Recognizing a strand edge and a greasy face on a Gfo/Idh/MocA oxidoreductase

An exposed β-strand offers backbone groups that need hydrogen-bond partners, while the nonpolar side chains beside it need shelter from water. A binder must meet both demands in a single pose. The target here is a Gfo/Idh/MocA family oxidoreductase from Bacillota, possibly just one domain of it, and the binder is a 78-residue miniprotein.

Target: MEVIIMNVGFIGAGKVGCSFGKYFQEHKIQVTGFYSKSEDSSLAASNFTSSKQYLNLRELVDENDTIFITTPDGQIQEVWQKIKNYQIKNKLICHCSGAISSDIFSNIQDYGAYGYSVHPMFSISDKYNSYKKLKKSFIT

Starting binder: QRRAAGRKIYRLDIYPNAAGLEAATPEERERVFRKTLALAKALAAIVRAMAADDDDDPDVVVYIHLFPDGPPVEPEVQ

Every structure and every change in binding described here is a computer prediction, and none has been measured. At the outset, the binder's first strand pairs with the target's strand from Gly115 to Met121, and its second helix lies across the neighboring face.

The first mutant carries Y15E in the pairing strand, where the binder's Tyr15 shares backbone hydrogen bonds with the target's Ser117 and leans on His119. Predicted affinity is higher, and this becomes the running best. Glutamate keeps the pairing and adds a hydrogen bond to the backbone of the target's Ser102, which suggests that this polar spot has more use for a flexible acceptor than for a ring.

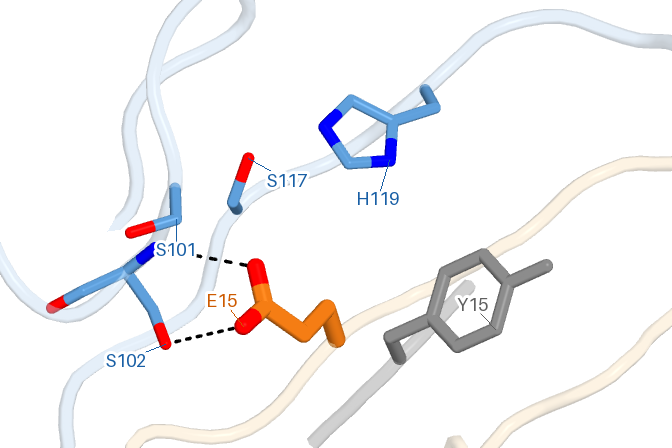
Y15E beside the target's Ser101, Ser102, Ser117 and His119, with the old side chain gray, the new one orange and target residues blue. These views use one predicted model apiece and draw its polar contacts as dashes; the description keeps to bonds found in a majority of the models.

Q1I and L21R come together. The binder's terminal Gln1 has no lasting contact, and Leu21, in its first helix, only grazes the target's Tyr114 and Tyr116. Computed binding drops sharply. Neither new residue engages the target, the pose moves, and the salt bridge from the binder's Lys35 to the target's Asp65 disappears. Leu21 may help hold the binder in shape, though its role is not isolated.

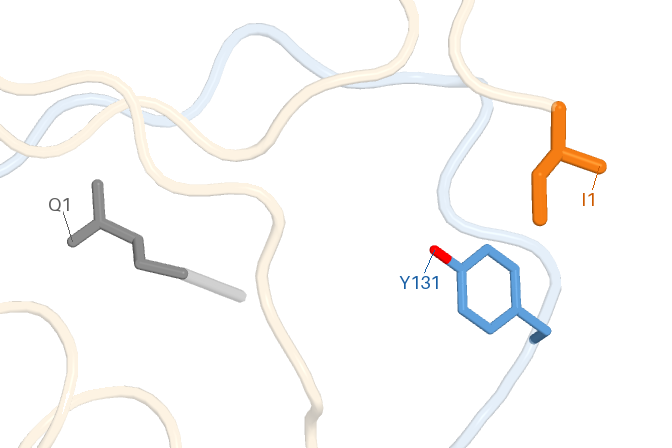
Q1I with the target's Tyr131.

The next mutant combines I9M, R11V, I14H and A38I. In the binder's strand, Ile9 is free of the target, Arg11 pairs with its Met121, and Ile14 rests on its Tyr116; the helical Ala38 brushes the target's Met6 and Ile29. The set is predicted to impair binding. Val11 keeps the pairing, His14 hydrogen-bonds to Tyr116, Ile38 fits closer to its neighbors, and Met9 makes glancing contacts. Yet the pose shifts, and the binder's Pro16 and Asn17 lose backbone hydrogen bonds to the target's Ser102. The local gains apparently fail to cover that cost.

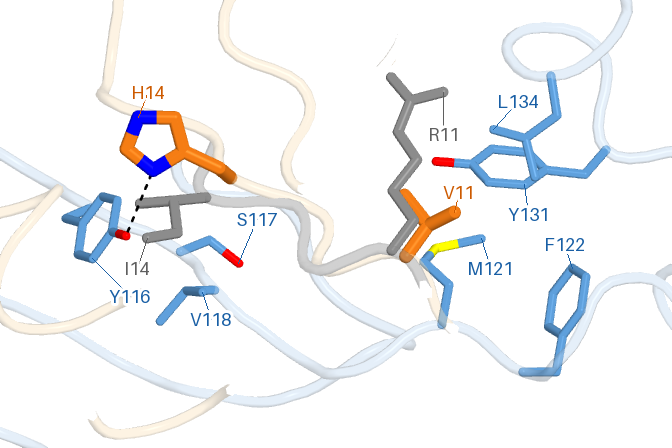
R11V and I14H near the target's Tyr116, Val118 and Met121.

N17M alters the loop just past the strand, where the binder's Asn17 hydrogen-bonds with the target's Ser102 and Gly115 and touches Ile108. Predicted affinity is lower. Methionine keeps the Gly115 pairing and reaches the target's Phe105, but gives up Ser102 and Ile108. The asparagine amide probably fastens this end of the strand in a way that a nonpolar chain cannot.

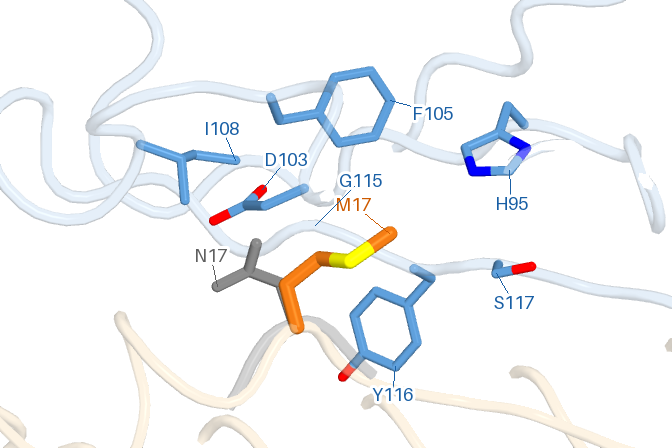
N17M among the target's Phe105, Ile108 and Gly115.

I9A trims the binder's Ile9, a strand residue with no steady partner on the target. Computed binding is essentially unchanged. Alanine finds no partner either, so the position seems to contribute little, and the running best keeps isoleucine.

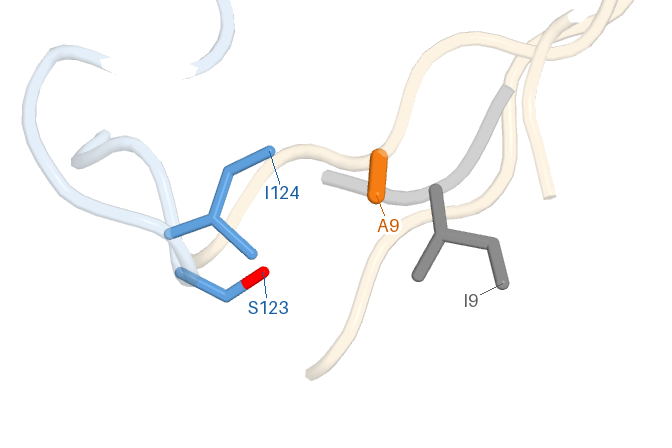
I9A near the target's Ser123 and Ile124.

L12K is paired with A45G. The binder's Leu12 lies against the target's Pro120, while Ala45, in the second helix, lightly touches the target's Tyr23 and His27. Computed binding goes down. Lys12 merely skims His119, Gly45 retains only a faint contact with His27, and the backbone pairing of the binder's Arg11 with the target's Met121 is lost. Either a charge in a nonpolar spot or a helix loosened by glycine could be responsible.

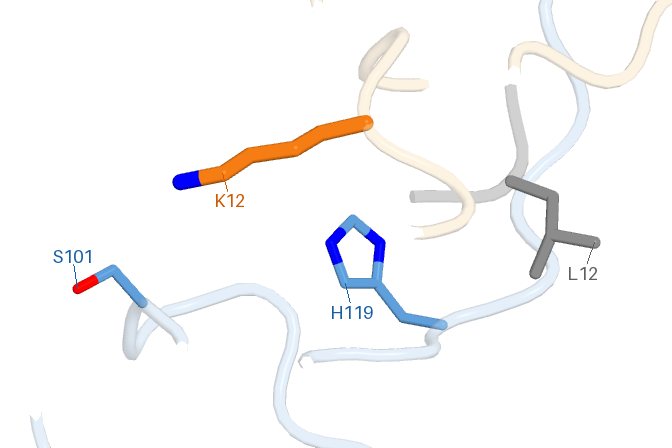
L12K with the target's Ser101 and His119.

T36F and Y63S replace the binder's helical Thr36, which hydrogen-bonds to the target's Tyr116, and Tyr63, which sits in the second strand with no steady target contact. Predicted affinity stays about level, and neither is kept. Phe36 spreads over the target's Leu92, Cys94 and Tyr116, but the hydrogen bond goes, as does the contact of the binder's Ile14 with Tyr116. Gains and losses may simply cancel.

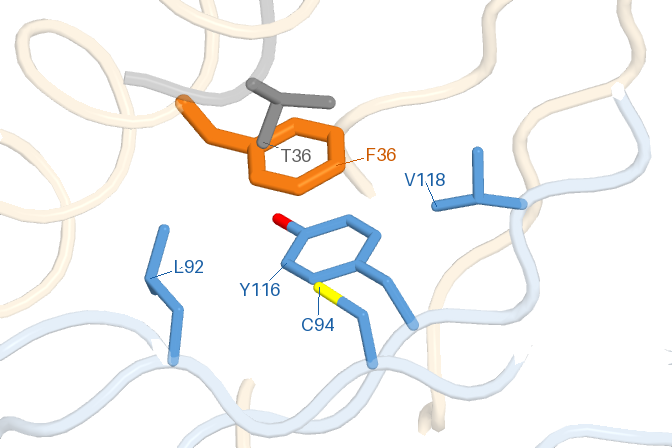
T36F beside the target's Leu92, Cys94, Tyr116 and Val118.

A24M lengthens the binder's Ala24, a loop residue resting on the target's Tyr114. The substitution is predicted to impair binding. Methionine touches the same ring and gains no other partner, so the contacts leave the decline unexplained.

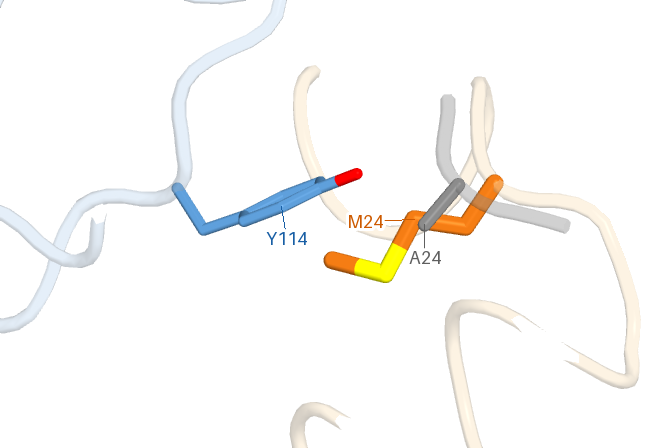
A24M and the target's Tyr114.

I14L swaps the binder's Ile14, which lies on the target's Tyr116, for its isomer. Computed binding hardly moves, and isoleucine stays. Leucine meets the same ring in a somewhat different pose, suggesting that either aliphatic shape will serve.

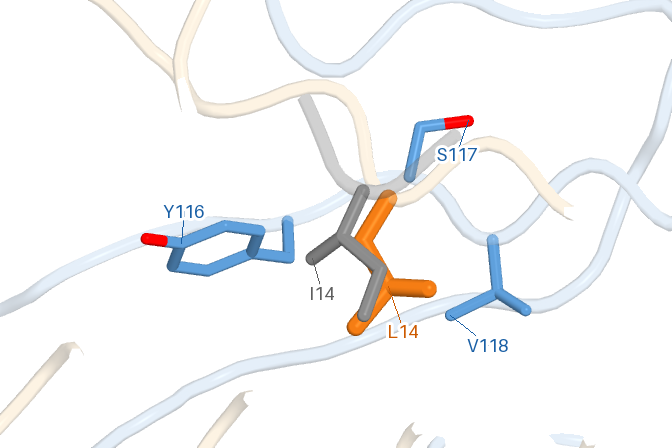
I14L alongside the target's Tyr116, Ser117 and Val118.

L39F arrives with H65Q. The binder's Leu39 points from the second helix into a nonpolar patch formed by the target's Met6, Phe24 and Phe68, while its loop residue His65 makes no steady contact. Predicted affinity rises, and both substitutions enter the running best. Phe39 keeps those partners and extends to the target's Cys94 and Val118. Because Gln65 stays clear of the target, better filling of the patch is the likelier cause, although the two are not tested apart.

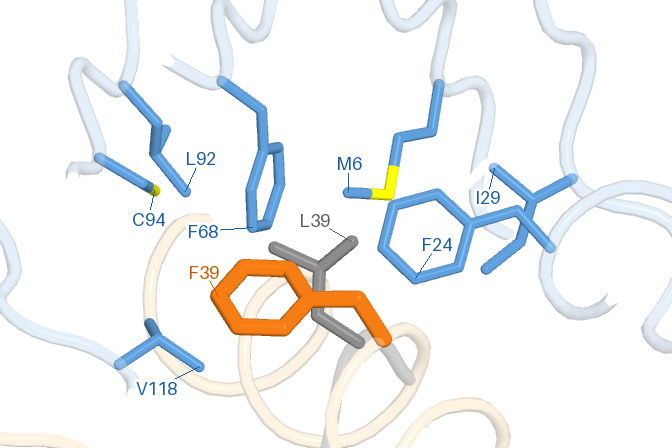
L39F among the target's Met6, Phe24, Phe68, Cys94 and Val118.

D54E lengthens the binder's Asp54, an acidic loop residue with no lasting hold on the target. No appreciable change in binding is predicted, and aspartate is retained. Glutamate keeps the charge and likewise finds no stable partner.

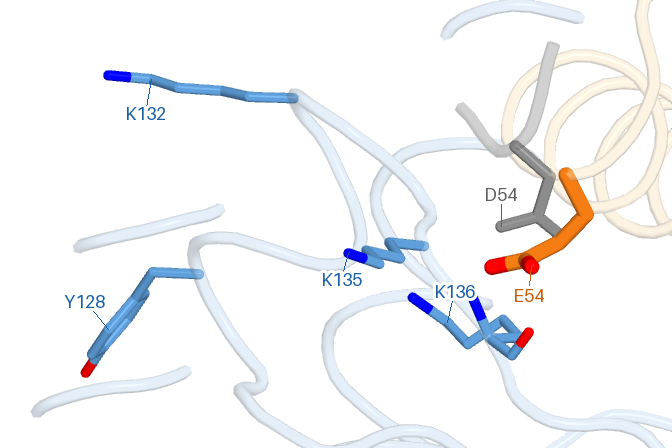
D54E with the target's Tyr128, Lys132, Lys135 and Lys136.

R11K exchanges bases at the binder's Arg11, which both pairs with and leans on the target's Met121. Predicted affinity is much the same, so arginine remains. Lysine preserves both interactions despite a shift in pose, implying that the guanidinium group itself is dispensable.

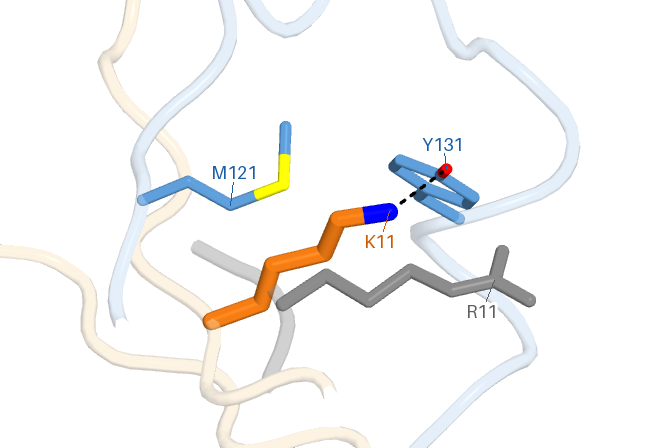
R11K with the target's Met121 and Tyr131.

E28P and F39Y both fall in the binder's second helix. Glu28 hydrogen-bonds to the target's Tyr114, and Phe39 occupies the patch around the target's Met6, Phe24 and Phe68. This mutant is predicted to impair binding severely. Proline cannot make the hydrogen bond and scarcely reaches Tyr114. Tyr39 hydrogen-bonds to the target's Thr66 and meets Ile29 and Leu92, but leaves Cys94 and Val118. The lost bond, the cost of burying a hydroxyl, or both may account for the fall.

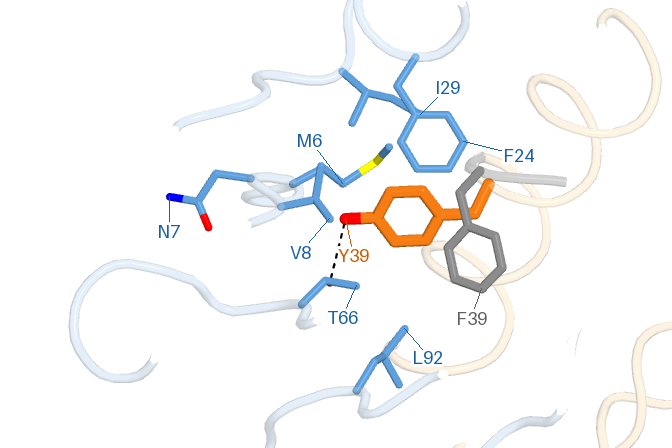
F39Y among the target's Met6, Phe24, Ile29, Thr66 and Leu92.

Another mutant joins L12I, A42P, V47M and Q78N. By now the binder's Leu12 only skirts the target's Val118, His119 and Pro120. In the second helix, Ala42 touches the target's Phe24 and His27, and Val47 its Pro120; the terminal Gln78 is unengaged. Computed binding goes up, and all four are carried forward. Pro42 adds the target's Tyr23, and Met47 spans Pro120, Met121 and Phe122, while Ile12 and Asn78 behave like their predecessors. Broader nonpolar coverage plausibly outweighs proline's usual strain on a helix and the loss of the bond from the binder's Glu15 to Ser102, but no single substitution can claim the gain.

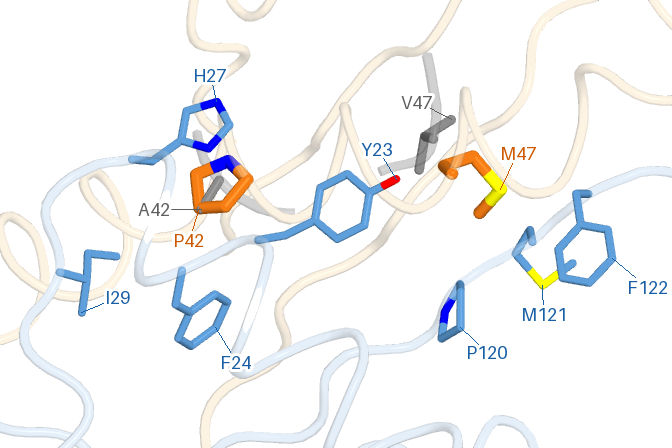
A42P and V47M with the target's Tyr23, Phe24, His27, Pro120, Met121 and Phe122.

R11T, E15D, F39L and M47R are made together. The binder's Arg11 pairs with the target's Met121, Glu15 now hydrogen-bonds to its His119 as well as Ser117, Phe39 sits in the nonpolar patch, and Met47 covers the target from Pro120 to Phe122. Predicted affinity is far lower. In a shifted pose, Thr11 loses the pairing and Arg47 keeps only a slight touch on Pro120. Asp15 trades His119 for bonds to Ser102, and Leu39 still meets Met6, Phe24 and Phe68. The damage probably centers on the loosened grip around Met121, though the causes cannot be separated.

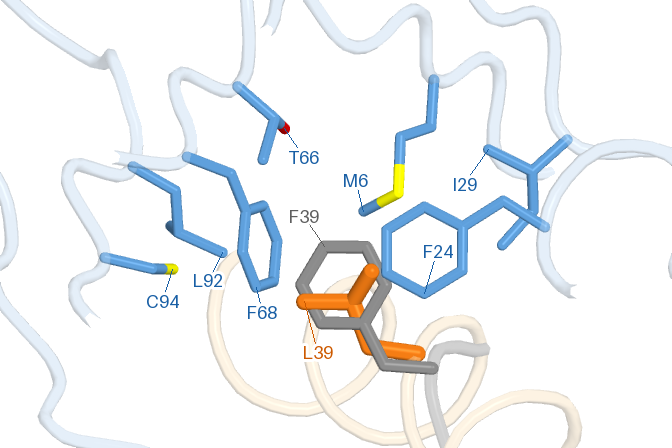
F39L among the target's Met6, Phe24, Phe68 and Leu92.

A38L enlarges the binder's helical Ala38, which just reaches the target's Met6 and Ile29. Computed binding declines. Leucine contacts the target's Ile4 and Met6, and the binder's Glu15 regains its bond to Ser102, but its Leu43 parts from the target's Val118 and its Asn17 sits less snugly on Ser102. Extra bulk here may unseat the helix, a reading that also fits the mutant containing A38I.

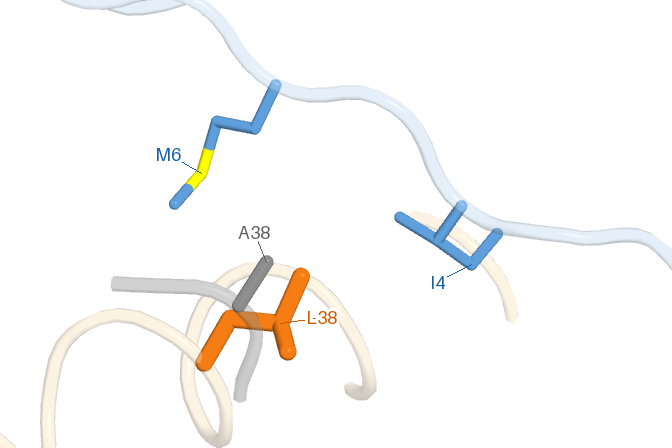
A38L beside the target's Ile4 and Met6.

The best design overall carries L12I, Y15E, L39F, A42P, V47M, H65Q and Q78N. Its modelled interface is confident, and its predicted affinity is far above that of the starting binder.

Final binder: QRRAAGRKIYRIDIEPNAAGLEAATPEERERVFRKTLAFAKPLAAIMRAMAADDDDDPDVVVYIQLFPDGPPVEPEVN

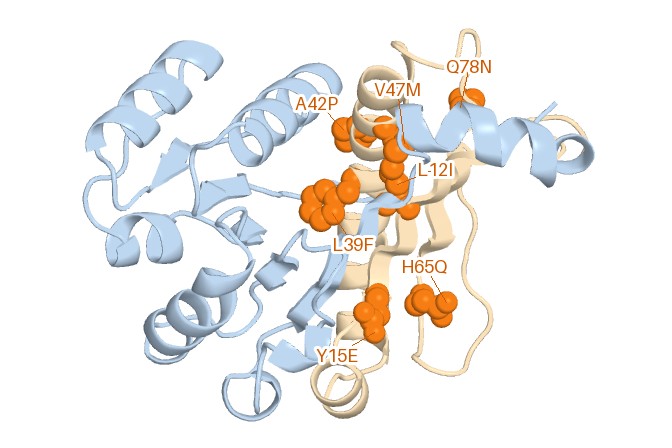
The final complex, with the target pale blue, the binder pale orange and side chains that differ from the start as orange spheres.

For this target, the predictions favor a binder strand that pairs through positions 11, 13, 15 and 17 with the target's Met121, His119, Ser117 and Gly115. Its end near the target's Ser102 suits polar side chains, glutamate at 15 and asparagine at 17. Position 11 accepts either arginine or lysine, and position 14 either isoleucine or leucine against the target's Tyr116.

Along the binder's second helix, the favored side chains are mainly nonpolar: Phe39 on the target's Met6, Phe24 and Phe68, Pro42, Leu43 and Ile46 over its Phe20, Tyr23 and Phe24, and Met47 beside its Pro120 to Phe122. At the rim, the binder's Glu28 bonds to the target's Tyr114, and its Arg34 and Lys35 form salt bridges with the target's Glu2 and Asp65. The predictions argue against methionine at binder position 17 and added bulk at 24 or 38. Less certainly, since these appear only in combinations, they disfavor positive charge at 12, 21 or 47, proline at 28, tyrosine at 39 and glycine at 45.